Side-chain preferences of a nanobody against a Stappia HdeA/HdeB family protein

A tryptophan, the only one in this HdeA/HdeB family protein from Stappia, lies in a largely helical site where nonpolar side chains mix with acidic ones. A nanobody was varied against this site, with each mutant built on the running best and compared with it. All structures and outcomes were computed, and none was tested experimentally.

Target sequence: MICRTMIAAATGLVLSASSLLAMPDASTMKRLETVAFYIGAIDHCRIDVETDRLEAYFLKYDALEPVTWGAVERAMSQGAFIRHQPGSSHCGLVERIMRAEGIID

Starting nanobody: EVQLVESGGGLVQPGRSLTLSCAASGSKDLFLYMGWYRQAPGKQRELVAAIRLKITEYADSVKGRFTISRDNAKNSIYLQMNSLRPEDTALYYCARRPISNPDYLYWGQGTQVTVSS

Numbering is sequential along each chain and follows no antibody scheme. Substituted residues always belong to the nanobody, and the partners they touch to the target.

The first mutant had glycine in place of Lys54, a CDR2 residue that rested against target Leu59. It was predicted to bind better and became the running best. The Gly54 backbone formed a hydrogen bond with Glu55, perhaps because glycine's flexibility let the loop adjust.

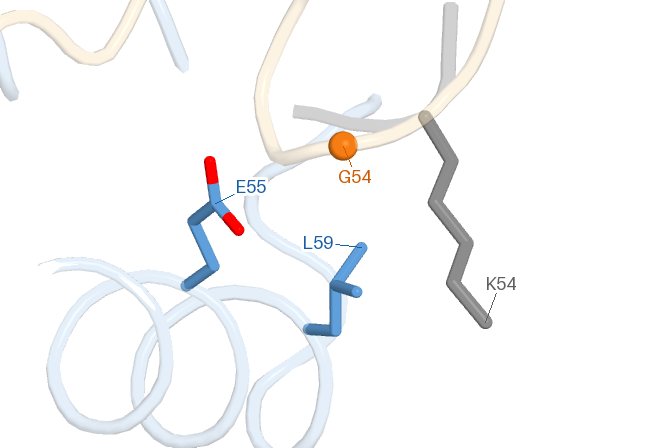
Glycine (orange) in place of Lys54 (gray), with target Glu55 and Leu59 (blue). In every panel, a dashed line is a polar contact in that particular model; the text counts only contacts that most of the models share.

Next came aspartate in place of Leu32 in CDR1 and isoleucine in place of Leu53 in CDR2. Both leucines touched target Phe58 and Trp69. The pair was predicted to destabilize the complex severely. No reliable binding geometry emerged. Burying a charge against aromatic rings is a plausible cause, although the isoleucine may also have contributed.

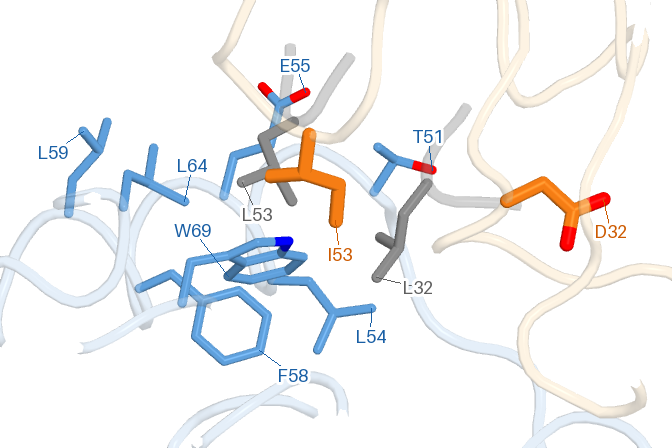
Aspartate in place of Leu32 and isoleucine in place of Leu53, with target Phe58 and Trp69.

Isoleucine in place of Leu53 was then paired with glutamate in place of Arg97, a CDR3 residue that grazed target Glu73. A large reduction in affinity was expected, and the nanobody's position became uncertain. Glutamate may have repelled Glu73, or the beta-branched isoleucine may have fitted poorly.

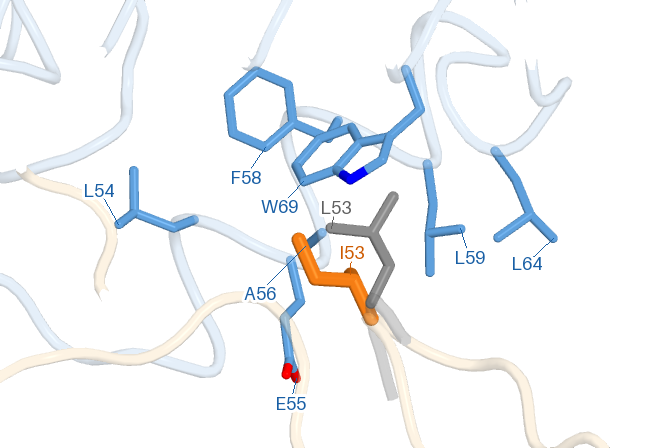
Isoleucine in place of Leu53, overlaid on the earlier pose, with target Phe58, Leu64 and Trp69.

Another mutant carried histidine in place of Asp29 in CDR1 and serine in place of Ile99 in CDR3. Asp29 lay near the similarly charged target Asp43, while Ile99 touched Ile42, Asp43 and Met76. Predicted binding was far worse, with no dependable pose. Serine probably gave up useful nonpolar packing, but its effect was not isolated.

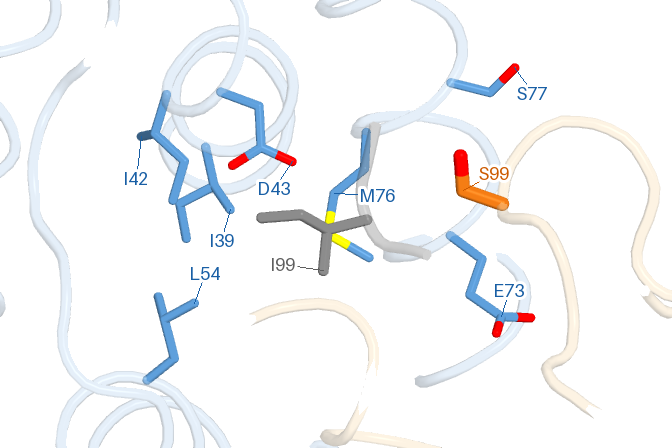
Serine in place of Ile99, overlaid on the earlier pose, with target Ile42, Asp43 and Met76.

Asparagine in place of Gly54 accompanied isoleucine in place of Ser100, at positions contacting target Glu55 and Asp43, respectively. The modelled complex was greatly destabilized, and its contacts could not be trusted. Reduced loop flexibility or a nonpolar group beside Asp43 could have been responsible.

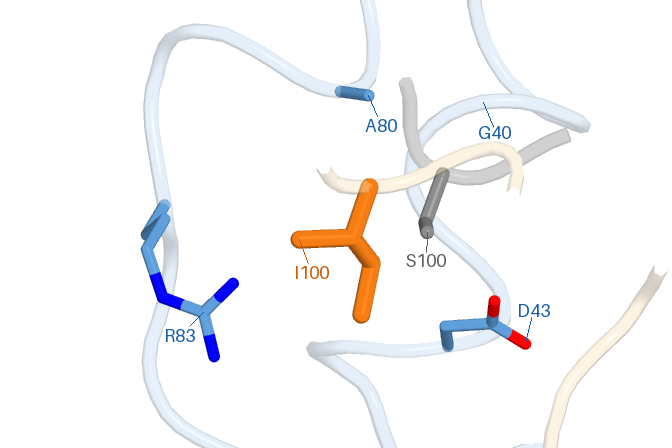
Isoleucine in place of Ser100, with target Gly40, Asp43 and Ala80.

Within CDR2, serine in place of Arg52 was combined with threonine in place of Ile55. Arg52 lay against target Leu64 and hydrogen-bonded to its backbone, while Ile55 only brushed it. This mutant was predicted to bind much worse and could not be placed reliably. The smaller polar side chains may have left Leu64 uncovered.

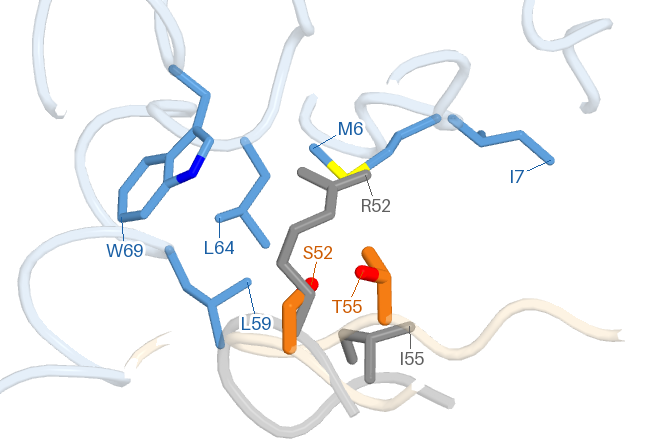
Serine in place of Arg52 and threonine in place of Ile55, with target Leu59, Leu64 and Trp69.

Tyrosine in place of Arg52 and histidine in place of Arg97 changed the arginines beside target Leu64 and Glu73. Together they were expected to reduce affinity sharply. No clear pose remained, possibly because two positive charges had been withdrawn from an acidic site.

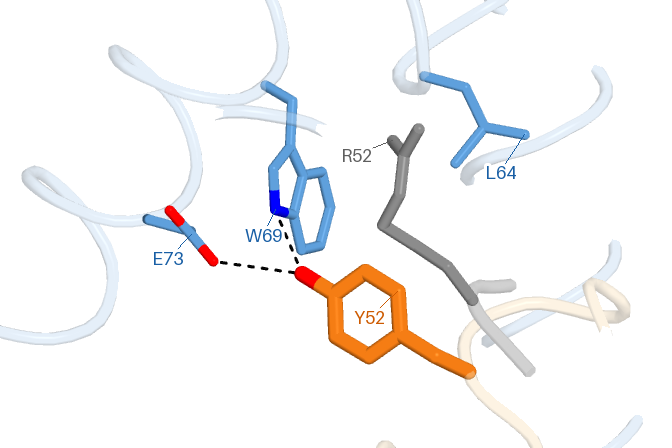
Tyrosine in place of Arg52, with target Leu64, Trp69 and Glu73.

Leucine in place of Arg52 and asparagine in place of Gly54 altered residues hydrogen-bonded to target Leu64 and Glu55. Predicted binding was far worse, and the interface was ill defined. Leucine's side chain cannot hydrogen-bond and asparagine is less flexible than glycine, so either could have mattered.

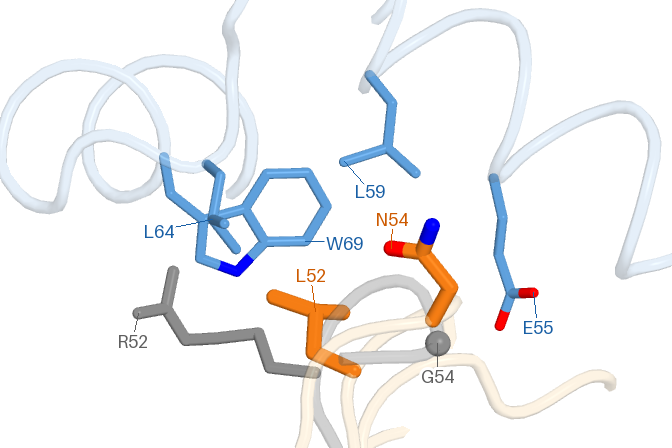
Leucine in place of Arg52 and asparagine in place of Gly54, overlaid on the earlier pose, with target Glu55 and Leu64.

The following mutant had histidine in place of Leu30, which touched target Val49 from CDR1, and serine in place of Asp103, which hydrogen-bonded to Ser77 from CDR3. It was expected to enhance affinity greatly, and both substitutions were kept. His30 nestled against Ile42, Thr51 and Leu54, hydrogen-bonded to Asp43 through both backbone and side chain, and bonded to the Val49 backbone. Ser103 made no lasting contact. A ring that both packs and hydrogen-bonds seemed to suit this partly polar pocket, though removing a negative charge may also have helped.

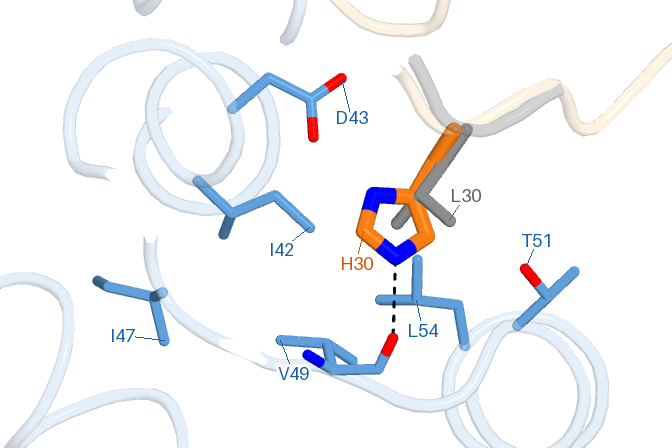
Histidine in place of Leu30, with target Ile42, Asp43, Val49 and Leu54.

Isoleucine in place of His30 changed that pocket residue, alongside valine in place of Ile99, which now touched target Ile39, Ile42, Asp43 and Met76. The pair was predicted to destabilize the complex. Ile30 packed against Val49, Thr51 and Leu54, while Val99 reached only Ile39. Losing the histidine's hydrogen bonds was a likely cost.

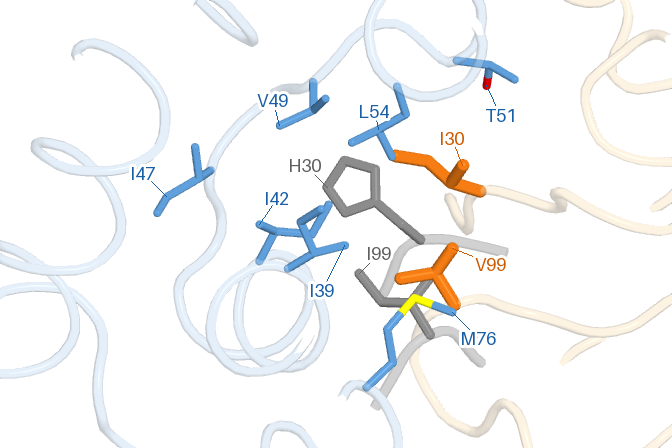
Isoleucine in place of His30 and valine in place of Ile99, with target Ile39, Val49 and Leu54.

Valine in place of Ile99, with those same four neighbours, was then examined alone. Predicted affinity was essentially unchanged, and the running best kept isoleucine. Val99 touched only Met76, so a smaller nonpolar residue appeared sufficient, implicating position 30 in the preceding loss.

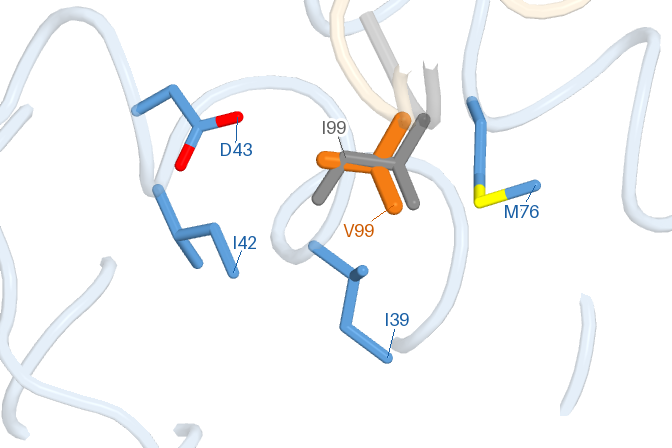
Valine in place of Ile99, with target Ile39, Ile42, Asp43 and Met76.

Tyrosine in place of Arg97 and tryptophan in place of Ile99 altered the light contact with target Glu73 and the packing around Ile42 and Met76. Strong destabilization was predicted, without a credible pose. Tryptophan may have been too bulky, and losing the arginine's charge may have added to the cost.

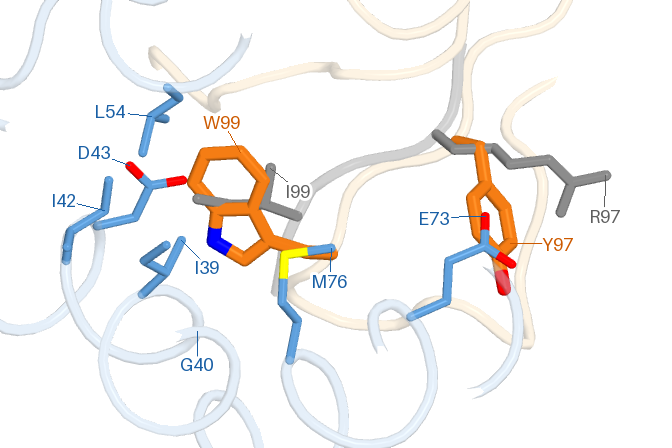
Tyrosine in place of Arg97 and tryptophan in place of Ile99, with target Ile42, Glu73 and Met76.

Arginine in place of Asp29, which lay against target Asp43, came with histidine in place of Pro102, which touched Glu73, Met76 and Ser77. These substitutions were predicted to stabilize the complex and entered the running best. Arg29 packed against Asp43 without a salt bridge. His102 touched Glu73 and Arg74 and hydrogen-bonded to Ser77 through backbone and side chain. Relief of charge repulsion, the new bonds, or both could explain the gain.

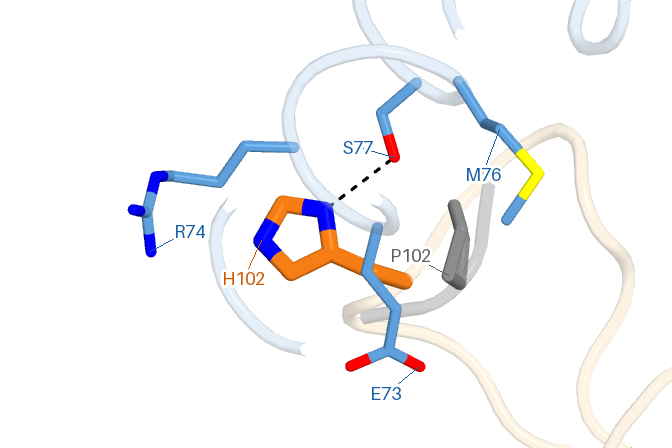
Histidine in place of Pro102, with target Glu73, Arg74, Met76 and Ser77.

Tyrosines were next put in place of Leu32 and Leu53, which covered the patch around target Phe58 and Trp69. The mutant was predicted to bind far worse. Tyr32 kept Trp69 and hydrogen-bonded to Glu73 but lost Leu54, Phe58 and Met76, while Tyr53 lost Leu59 and Ala63. The larger, flat rings apparently followed this surface less closely than leucine.

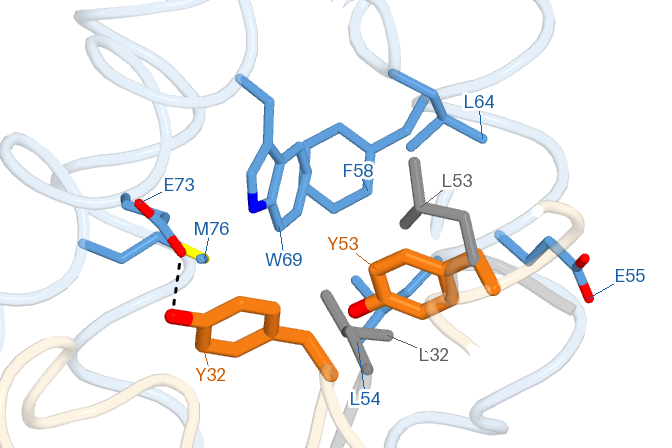
Tyrosines in place of Leu32 and Leu53, with target Phe58, Trp69 and Glu73.

A single substitution put asparagine in place of Lys28, which formed a salt bridge from CDR1 to target Asp48. It was expected to reduce affinity. Asn28 merely skimmed Asp43, suggesting that the lost charge pair had been useful.

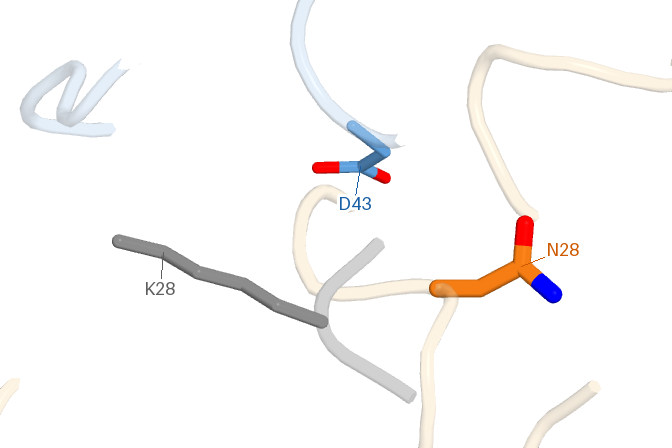
Asparagine in place of Lys28, with target Asp43 and the earlier nanobody overlaid on the new pose.

Lysine in place of His30, the hydrogen-bonding partner of target Asp43 and Val49, was joined by asparagine in place of Ser100, which grazed Ser77 and Ala80. Binding was predicted to worsen. Lys30 retained the bonds involving backbone atoms but lost the ring's packing and the side-chain bond to Asp43. This was probably the main cost, since Asn100 remained peripheral.

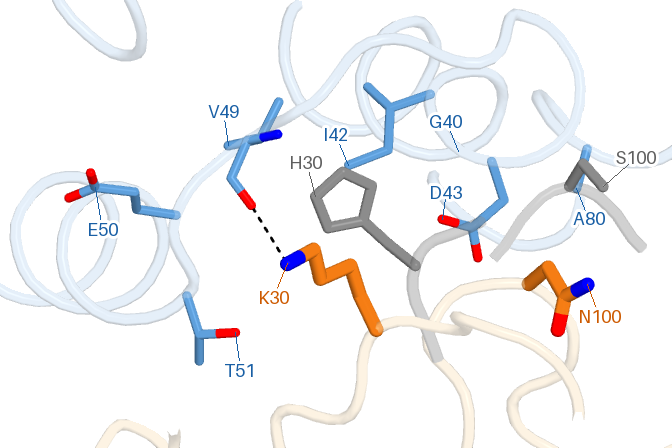
Lysine in place of His30 and asparagine in place of Ser100, with target Asp43, Val49 and Ala80.

Leucine in place of Arg29 and proline in place of His30 changed adjacent residues that both contacted target Asp43. Expected affinity fell steeply. Leu29 touched Ile42 and Asp43, and Pro30 occupied the pocket without hydrogen bonds. Proline lacks a backbone NH and may also have distorted the loop, as nanobody Leu32, Arg52 and Leu53 each lost some packing.

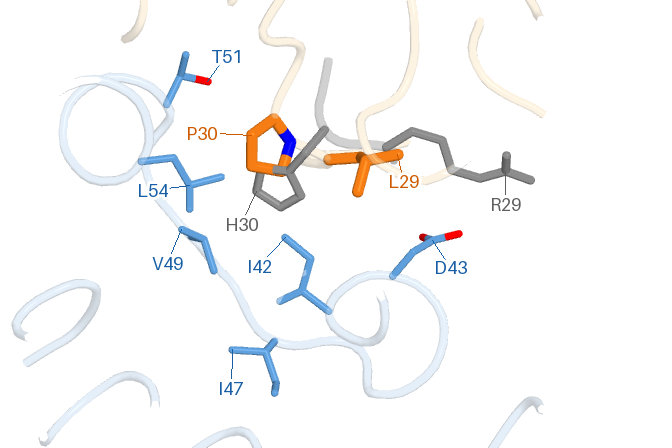
Leucine in place of Arg29 and proline in place of His30, with target Ile42, Asp43 and Val49.

The best design overall carried arginine in place of Asp29, histidines in place of Leu30 and Pro102, glycine in place of Lys54 and serine in place of Asp103. It was predicted to bind far better than the starting nanobody, through a confidently modelled interface.

Final nanobody: EVQLVESGGGLVQPGRSLTLSCAASGSKRHFLYMGWYRQAPGKQRELVAAIRLGITEYADSVKGRFTISRDNAKNSIYLQMNSLRPEDTALYYCARRPISNHSYLYWGQGTQVTVSS

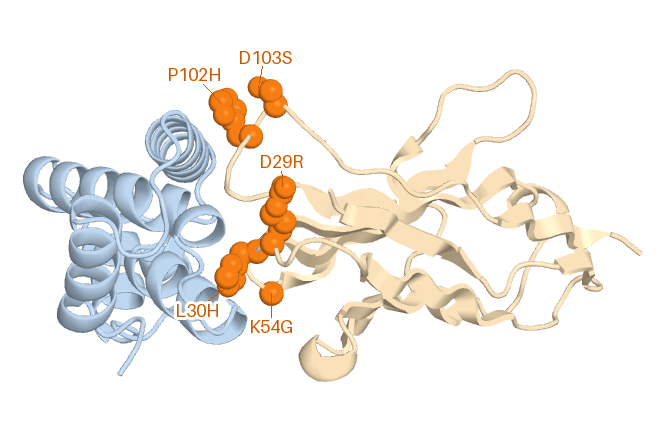
The final complex, with the target pale blue, the nanobody pale orange and side chains differing from the start as orange spheres.

The predictions favored a binder with leucines at positions 32 and 53 over target Phe58 and Trp69, and isoleucine or valine at 99 against Met76. At binder position 30, they favored histidine, which combined packing with hydrogen bonds to target Asp43 and Val49. Around this core, nanobody Lys28 paired with target Asp48, framework Arg70 with Asp52 and Glu55, and the Gly54 backbone with Glu55. Support for nanobody Arg29, Arg52, Arg97, His102 and Ser103 came only from paired substitutions. With the same caution about pairs, the predictions disfavored acidic residues facing the target's carboxylates, charged or aromatic replacements for the core leucines, polar or bulky residues at 99, and side chains at 30 offering only packing or only hydrogen bonds.